The target is an HTH asnC-type domain-containing protein from an uncultured Chloroflexota bacterium, possibly a single domain of it.

Target sequence: MSSALTPAPPLEPTPAKPRVLDERDARVLALLRERGAAPVMDVAKAIGVNPPAARAALSRLRLRGLVFLAGTAPRGARWGEGGPAVIWEAVPQESE

Starting nanobody, numbered sequentially along the chain: EVQLVESGGGLVQAGGSLRLSCVASGITVEDTPLAWYRQPPGNERDWVATILLELIVYADSVKGRFTVSRDNAKNTLYLQMNSLEPEDTATYYCWDEDEDIWGQGTLVTVSS

The predicted pose of the binder on its target:
């Protein structure tokens, strides 16, 4: 007697070759992996782009599951601003 | 092309409430890091609150009294201010962190 349900197809996809990141996105991801969590202004400065371009890259990376919002940290003393900066961090890599 | 326009300021008695609006264009408030700041007369700008996606954080001085929210359909950020005190008197600004763009500000005066 089999009350076996027909198994649903696996929901997990077969591993696929990752899509190629555009050059800016790859540089942002590498930066975060090398230097650790950072605000968008530091990312922009380090890779030589304006902050909206850096955030667009961070947003694309977040949609791919490669970075996340890690919280806030004190902003450095710039123009007397005392509010926190939003911090982005790379999702940890699995061992190879 | 990014523009932020604050409104809703005015004169209110201590203990009162007021809701400020920040209407945005050139960005989407839902996924843009935005903040409220305030500048008391004769003082530096002070941080009030920050919002990005699900992250909302408040300065200690306003926690429990102020609430940030968004209306994505109107592309508008709100600051609900309750239990106002005279020290809340300031010009209130919204700020786009990515663009480093400020609105023109809206004045809130809280009388004793």
């Amino acid at each position: 007697m089999s009350s076996a349900l027909t198994p649903a197809p696996p929901l997990e996809p077969t591993p696929a070759k990752p899509r190629v990141l555009d050059e800016r996105d790859a540089r942002v991801l590498a930066l975060l992996r090398e230097r650790g969590a950072a605000p968008v202004m530091d990312v922009a400065k380090a890779i030589g782009v304006n902050p909206p371009a850096a955030r667009a890259a961070l947003s694309r990376l977040r949609l791919r599951g490669l970075v996340f919002l890690a919280g806030t940290a004190p902003r450095g003393a710039r123009w007397g601003e005392g509010g926190p900066a939003v911090i982005w961090e790379a999702v940890p890599q699995e061992s190879e | 092309e990014v523009q932020l326009v604050e409104s809703g300021g005015g004169l209110v008695q201590a203990g009162g409430s007021l809701r400020l609006s920040c209407v945005a264009s050139g960005i989407t408030v839902e996924d843009t890091p935005l903040a409220w700041y305030r500048q008391p007369p004769g003082n530096e700008r002070d941080w009030v609150a920050t919002i990005l996606l699900e992250l909302i954080v408040y300065a200690d001085s306003v926690k429990g009294r102020f609430t940030v929210s968004r209306d994505n359909a109107k592309n508008t950020l709100y600051l609900q201010m309750n239990s106002l005190e005279p020290e809340d008197t300031a010009t209130y600004y919204c700020w786009d962190e990515d663009e480093d763009i400020w609105g023109q500000g809206t004045l809130v005066t809280v009388s004793s």

All structures and binding effects here are computed rather than measured, and they may be mistaken.

## Candidate 1

In the starting design, the first baseline, Asp31 in CDR1 forms a salt bridge and a backbone hydrogen bond with the target's Arg55. Glu97 in CDR3 pairs with the target's Arg75. Do Asp31Trp and Glu97Gln together weaken or strengthen binding?

Prediction: They weaken it greatly, and the baseline stays. The candidate has no reliable modelled pose. Giving up both acid–arginine pairs while adding a bulky ring may be too much, but the mutations cannot be judged separately.

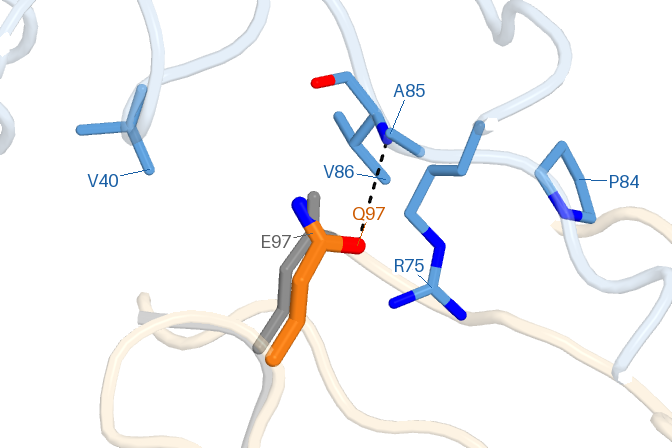
Glu97Gln is shown near the target's Val40, Arg75 and Val86, with the old side chain gray, the new one orange and target residues blue. Each close-up shows one of several predicted models, with close polar atoms joined by dashes; the discussion ignores those that don't recur across predictions.

## Candidate 2

Leu53 in CDR2 rests against the target's Arg62 and Leu69, while Asp98 in CDR3 lies along the target's Arg55 and forms a salt bridge with it. How does the Leu53Val, Asp98Phe variant bind compared with the baseline?

Prediction: It binds far more weakly and is set aside. Its position on the target is uncertain. Valine may be too short to replace leucine, and phenylalanine brings bulk where a small acid met an arginine.

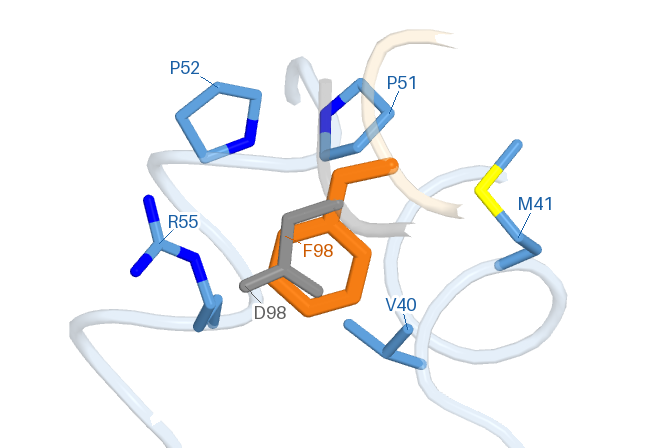
Asp98Phe is shown with the target's Pro51, Pro52 and Arg55.

## Candidate 3

Asp31 pairs with the target's Arg55, and Leu53 touches the target's Arg62 and Leu69. In what direction, if any, would Asp31Glu and Leu53Glu move binding?

Prediction: Downward, so the baseline is unchanged. No dependable pose emerges. Position 31 keeps its charge, which casts some suspicion on Glu53: an acid might suit Arg62 but is a poor neighbor for Leu69. The longer side chain at 31 could also matter.

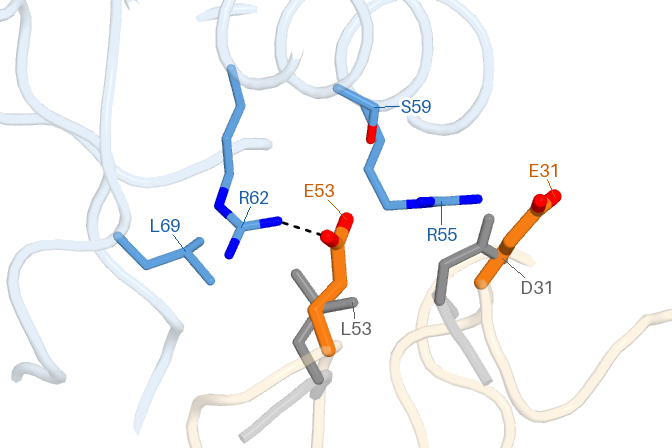
Leu53Glu and Asp31Glu are shown with the target's Arg55, Arg62 and Leu69.

## Candidate 4

Pro33 in CDR1 and Asp98 both lean on the target's Arg55, with Asp98 adding a salt bridge. What do Pro33Gln and Asp98Gln do to the interaction?

Prediction: Nothing notable; the interaction holds, and the baseline is retained. Gln33 reaches the target's Val86, and Gln98 stays against Arg55 without the salt bridge. The binder's Val57 gains contact with the target's Thr72, while its Trp95 leaves Arg75. Gains and losses may cancel, and a charge at 98 appears dispensable in this combination.

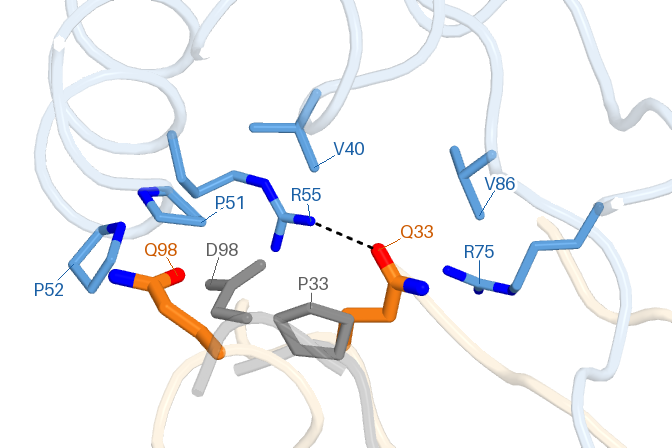
Asp98Gln and Pro33Gln are shown with the target's Pro52, Arg55 and Val86.

## Candidate 5

Pro33 touches the target's Arg55, and Glu99 in CDR3 touches Pro52 in the same helical region of the target. Imagine a binder that differs from the baseline only by Pro33Gly and Glu99Trp. How would its affinity compare?

Prediction: Higher affinity, making this the new baseline with both mutations carried forward. Gly33 only grazes Arg55, and Trp99 lies against Pro52. The binder's Val57 now meets the target's Thr72, and its Glu97 meets Val40. An aromatic face generally suits a proline ring, and glycine may let CDR1 settle differently, though their shares are not separated here.

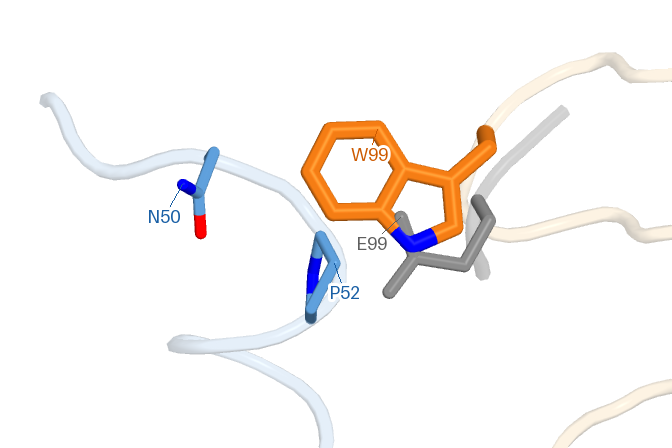
Glu99Trp is shown beside the target's Asn50 and Pro52.

## Candidate 6

Glu97 now touches the target's Val40 and pairs with Arg75. Asp98 sits against the target's Pro52 and pairs with Arg55. Do Glu97Leu and Asp98Trp weaken or strengthen binding?

Prediction: They weaken it sharply, and neither is kept. The binder cannot be placed with confidence. CDR3 gives up its acids beside two arginines, and tryptophan may also be too large for position 98.

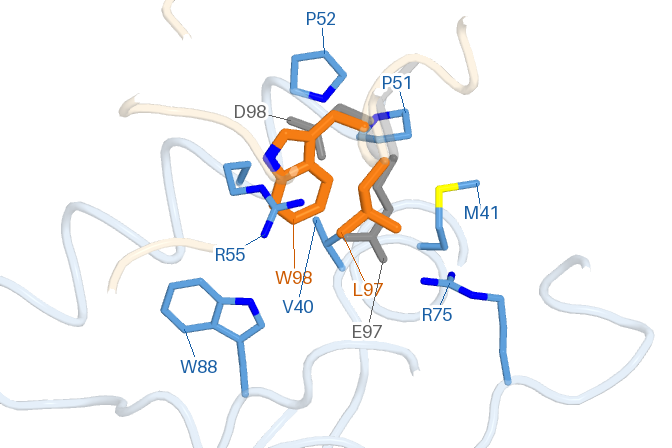
Asp98Trp and Glu97Leu are overlaid on the baseline's pose, near the target's Val40, Pro52, Arg55 and Arg75.

## Candidate 7

Trp95 in CDR3 rests on the target's Arg75, and Asp98 contacts the target's Pro52 and Arg55. How does the Trp95Asp, Asp98Glu variant bind compared with the baseline?

Prediction: It binds much more weakly, so the baseline stands. The modelled arrangement is unreliable. Since position 98 stays acidic, losing the tryptophan is a plausible cause: its ring may both cover Arg75 and support the loop. The extra length of Glu98 cannot be ruled out.

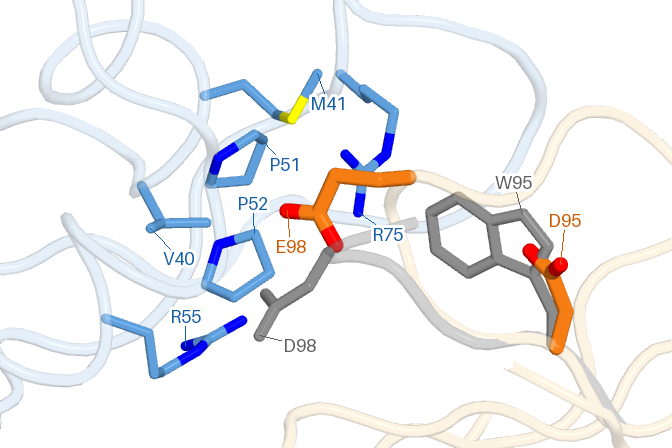
Asp98Glu and Trp95Asp are overlaid on the baseline's pose, near the target's Pro52, Arg55 and Arg75.

## Candidate 8

Leu52 in CDR2 nestles between the target's Arg55 and the strand residues Leu69, Val86 and Trp88. In what direction, if any, would Leu52Met move binding?

Prediction: No direction; it stays put, and the baseline keeps leucine. Met52 touches the same target residues. A flexible, nonpolar side chain of similar size apparently fills this space about equally well.

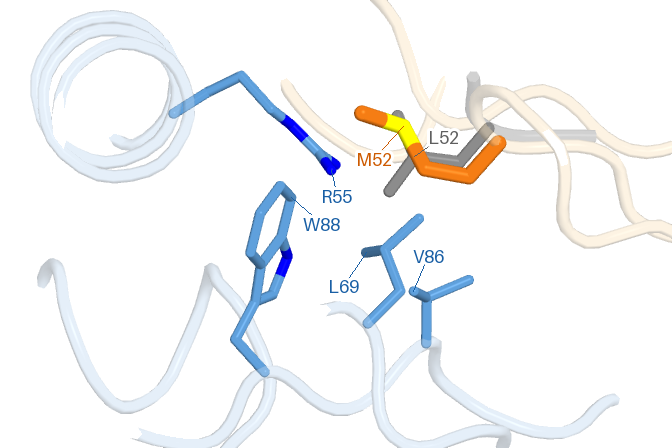
Leu52Met is shown among the target's Arg55, Leu69, Val86 and Trp88.

## Candidate 9

In the current baseline, Asp31 only brushes the target's Arg55. Leu55 in CDR2 lies over the target's Gly71 and Val86. What do Asp31Arg and Leu55Phe do to the interaction?

Prediction: They loosen it severely and are dropped. No trustworthy pose is found. Arg31 could repel the target's Arg55, and a rigid phenyl ring may fit poorly where leucine lay close to the strands. Either could account for the result.

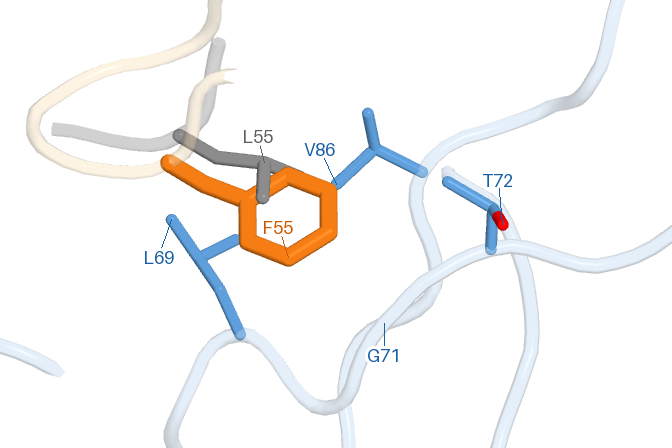
Leu55Phe is shown with the target's Leu69, Gly71, Thr72 and Val86.

## Candidate 10

Glu97 contacts the target's Val40 and forms a salt bridge with Arg75. Imagine a binder that differs from the baseline only by Glu97Phe. How would its affinity compare?

Prediction: Comparable affinity, roughly unchanged, and Glu97 remains in the baseline. Phe97 trades the old contacts for one with the target's Val86. Nonpolar contact may compensate for the salt bridge, so losing this charge is probably not the whole explanation for candidates 1 and 6.

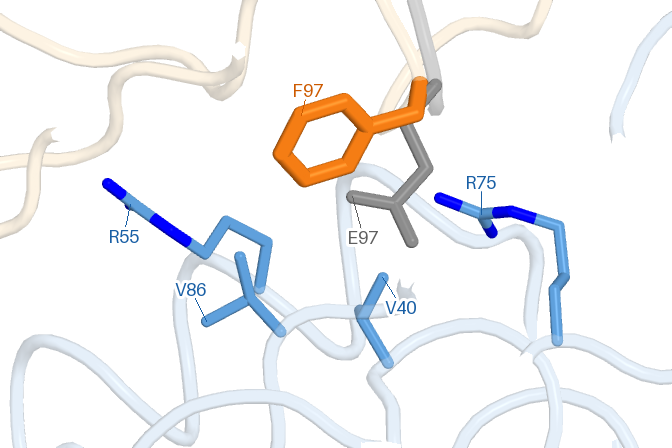
Glu97Phe is shown with the target's Val40, Arg55, Arg75 and Val86.

## Candidate 11

Gly33 makes only glancing contact with the target's Arg55. Does Gly33Pro, which restores the starting residue, weaken or strengthen binding?

Prediction: It weakens binding, so glycine stays. Pro33 presses against Arg55 again, but the binder's Glu97 loses contact with the target's Val40. This single mutation shows that Gly33 helps in the model when Trp99 is present. Proline's rigidity or bulk may hinder the fit of neighboring loops, despite its closer contact.

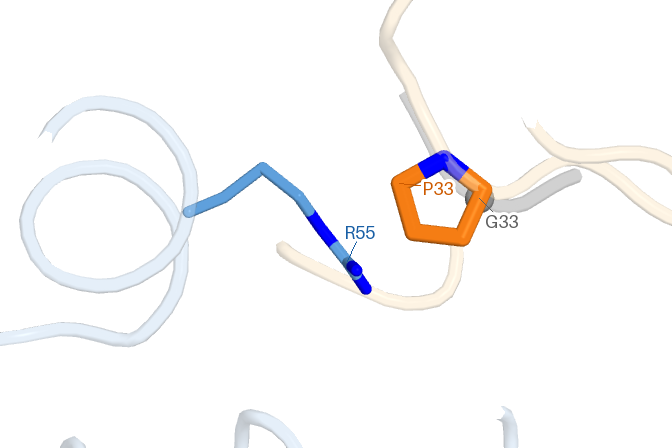
Gly33Pro is shown beside the target's Arg55.

## Candidate 12

Leu53 contacts the target's Arg62 and Leu69, and Trp99 covers the target's Pro52. How does the Leu53Glu, Trp99Glu variant bind compared with the baseline?

Prediction: It binds far more weakly and is not adopted. Its pose is unresolved. Two nonpolar side chains become acids, which are costly to shield from water. Glu99 was compatible with a pose in the starting design, while Glu53 also appeared in candidate 3, so position 53 is the stronger suspect.

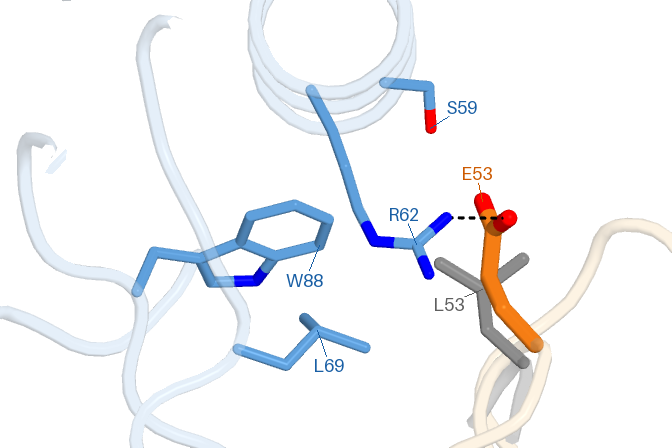
Leu53Glu is shown with the target's Arg62, Leu69 and Trp88.

## Candidate 13

Trp95 and Glu97 both engage the target's loop residue Arg75, and Glu97 also touches Val40. In what direction, if any, would Trp95Gln and Glu97Tyr move binding?

Prediction: Steeply downward, leaving the baseline in place. The model offers no firm placement. Phenylalanine alone was tolerated at 97, so the trouble may be removing both of Arg75's partners, losing the tryptophan itself, or accommodating tyrosine's hydroxyl.

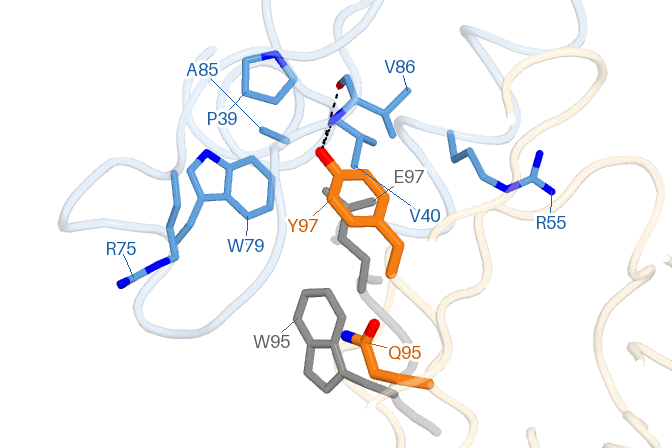
Glu97Tyr and Trp95Gln are shown with the target's Val40, Arg55, Arg75 and Val86.

## Candidate 14

Glu54 in CDR2 forms a salt bridge with the target's helical Arg62, while Glu97 pairs with Arg75 and touches Val40. What do Glu54Arg and Glu97Tyr do to the interaction?

Prediction: They loosen it greatly, and the baseline is kept. No convincing complex is modelled. Arg54 would turn attraction to Arg62 into repulsion, although Tyr97, shared with the previous candidate, could also be responsible.

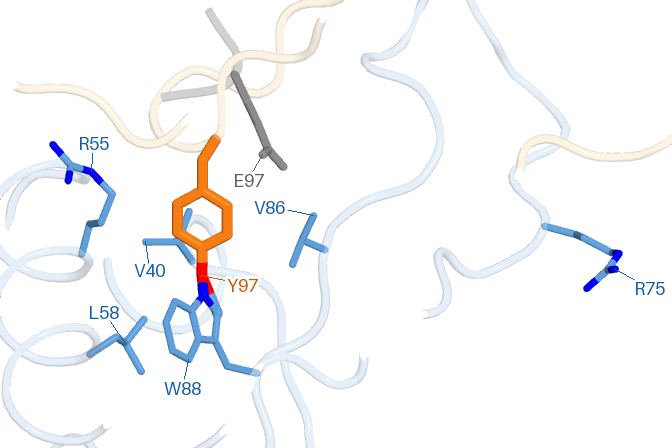
Glu97Tyr is shown with the target's Val40, Arg75, Val86 and Trp88.

## Candidate 15

Leu52 touches the target's Arg55, Leu69, Val86 and Trp88. Imagine a binder that differs from the baseline only by Leu52Phe. How would its affinity compare?

Prediction: Higher affinity, and Phe52 enters the new baseline. It keeps the same neighbors, while the binder's Glu97 moves away from the target's Val40 and closer against Arg75. The broad ring may fill the space more fully than leucine or methionine, and aromatic faces generally suit arginine and tryptophan.

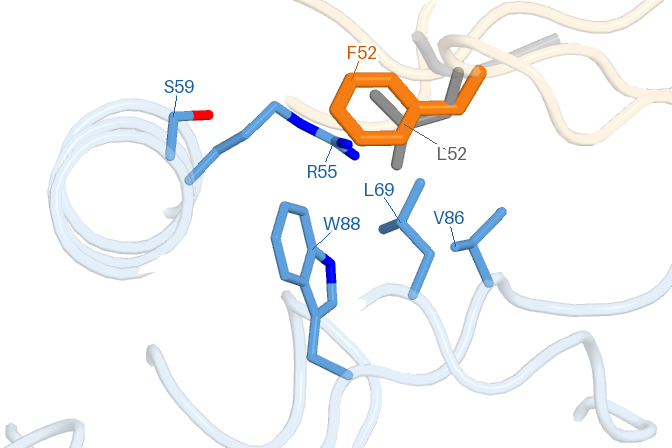
Leu52Phe is shown among the target's Arg55, Leu69, Val86 and Trp88.

## Candidate 16

Thr32 in CDR1 just skims the target's Arg55, and Phe52 sits among the target's Arg55, Leu69, Val86 and Trp88. Do Thr32Arg and Phe52Tyr weaken or strengthen binding?

Prediction: They weaken it markedly, and both are discarded. The pose becomes uncertain. Arg32 would bring positive charge near Arg55, and tyrosine's hydroxyl may lack room or a hydrogen-bond partner. The pair cannot show which matters more.

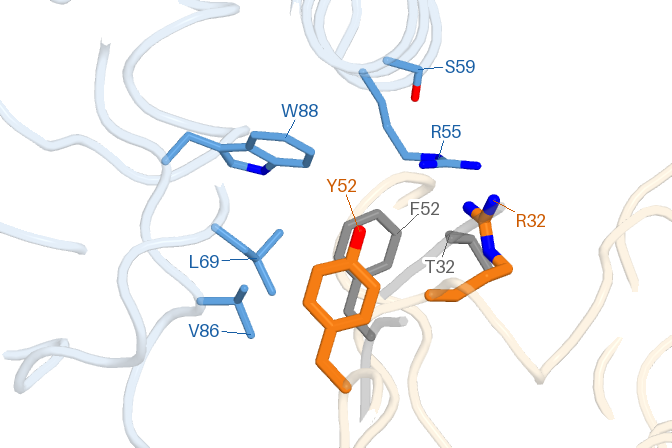
Phe52Tyr and Thr32Arg are shown with the target's Arg55, Leu69, Val86 and Trp88.

## Candidate 17

Leu53 meets the target's Arg62 and Leu69, and Leu55 meets the target's Gly71 and Val86. How does the Leu53Phe, Leu55Tyr variant bind compared with the baseline?

Prediction: It binds much more weakly, so both leucines stay. No credible pose results. Adding two rings beside Phe52 may overcrowd CDR2 against the target's strands, and candidate 9 likewise carried an aromatic residue at 55.

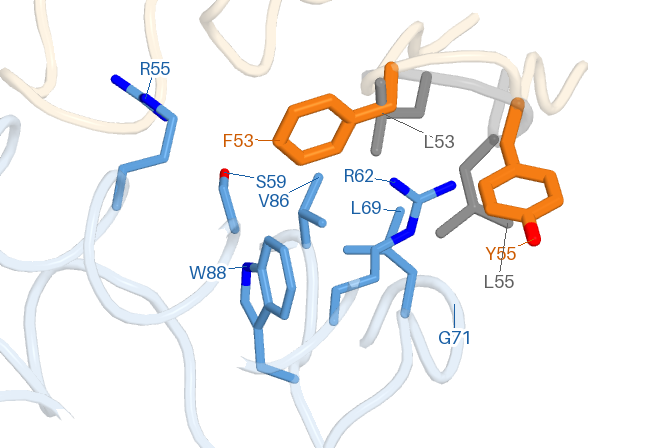
Leu53Phe and Leu55Tyr are shown with the target's Arg62, Leu69, Gly71 and Val86.

## Candidate 18

Asp31 lightly touches the target's Arg55, while Phe52 contacts the target's Arg55, Leu69, Val86 and Trp88. In what direction, if any, would Asp31Ser and Phe52Glu move binding?

Prediction: Upward, and both mutations join the new baseline. Ser31 remains at the fringe of Arg55. Glu52 forms a salt bridge with Arg55, hydrogen-bonds to Trp88 and still touches Val86. The binder's Leu53 also reaches the target's Trp88, and its Glu97 reaches Met41.

This partly nonpolar site probably accepts an acid because polar partners are within reach. The contacts point toward Glu52, but its effect is not isolated from that of Ser31.

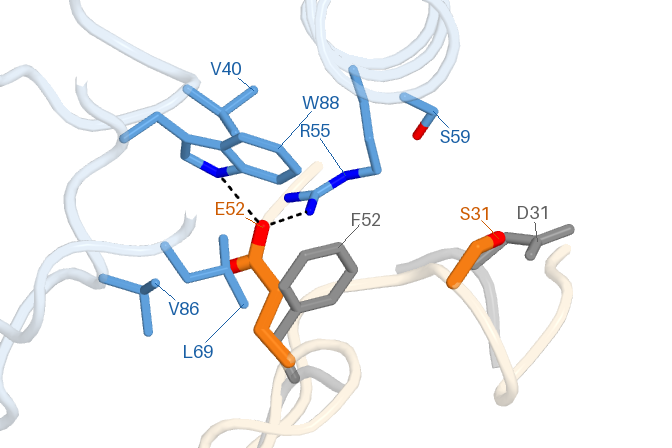
Phe52Glu and Asp31Ser are shown with the target's Arg55, Val86 and Trp88.

## Candidate 19

Glu52 bonds with the target's Arg55 and Trp88 and touches Val86, while Val57 in CDR2 rests on the target's Thr72. What do Glu52Leu and Val57Ser do to the interaction?

Prediction: They loosen it greatly, and the baseline stands. Leu52 contacts Leu69, Val86 and Trp88 but cannot make the polar bonds, and Ser57 scarcely reaches Thr72. The binder's Leu53 loses the target's Trp88, Asp98 loses Pro52, and Glu97 shifts from Met41 to Val40. Leucine served at 52 in earlier baselines, so the large drop may reflect the lost polar bonds and the smaller side chain at 57 together.

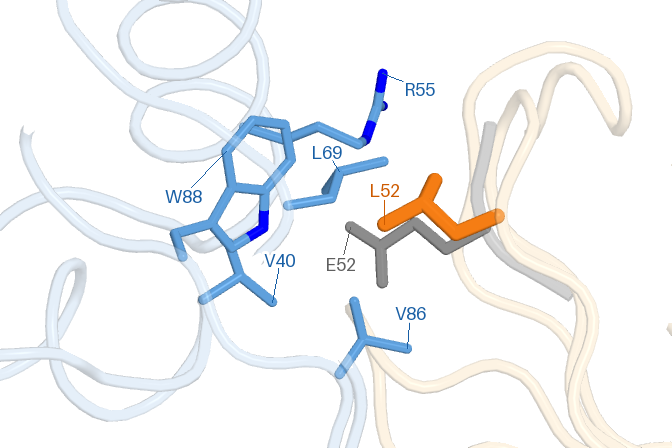
Glu52Leu is shown with the target's Arg55, Leu69, Val86 and Trp88.

## The overall best

Candidate 18 is the best design, carrying Asp31Ser, Pro33Gly, Leu52Glu and Glu99Trp relative to the start. It is predicted to bind far better than the starting nanobody, with a confidently modelled interface.

Final sequence: EVQLVESGGGLVQAGGSLRLSCVASGITVESTGLAWYRQPPGNERDWVATIELELIVYADSVKGRFTVSRDNAKNTLYLQMNSLEPEDTATYYCWDEDWDIWGQGTLVTVSS

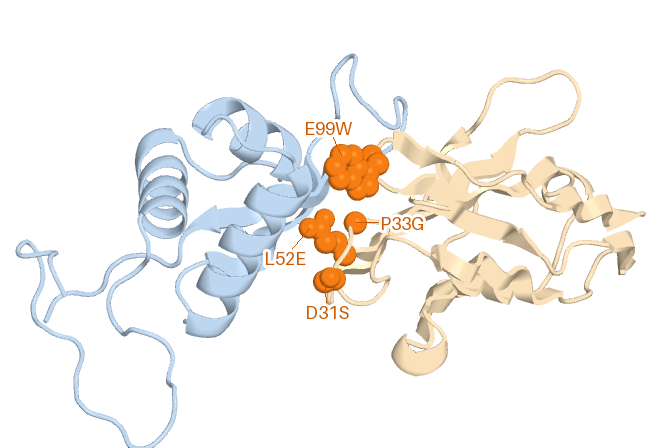
The whole final complex shows the target in pale blue, the binder in pale orange and the side chains that differ from the start as orange spheres.

## What this target wants

The predictions favor acids facing the target's arginines. The binder's Glu52, Glu97 and Asp98 surround Arg55, Glu54 pairs with Arg62, and Glu97 also pairs with Arg75. Not every charge is essential: phenylalanine is tolerated at 97, as is glutamine at 98 alongside Gln33. Position 52 does well with phenylalanine, and better with glutamate accompanied by Ser31.

Around these charges, the predictions favor moderately sized nonpolar side chains, with Leu53 against the target's Arg62, Leu69 and Trp88, Leu55 over Gly71 and Val86, and Val57 on Thr72. Tryptophans suit position 95, against the target's Arg75 and Gly80, and position 99, against Pro52. Glycine is preferred to proline at 33. The framework's Tyr37 and Trp47, neither of them varied, hold the target's loop around Gly80, Gly83 and Pro84.

The changes to be wary of are arginine at 31, 32 or 54, any replacement of Leu53 or Trp95, aromatic rings at 55 or 98, and tyrosine at 97. Each appears only in paired mutations, so these are cautions drawn from combinations predicted to bind more weakly.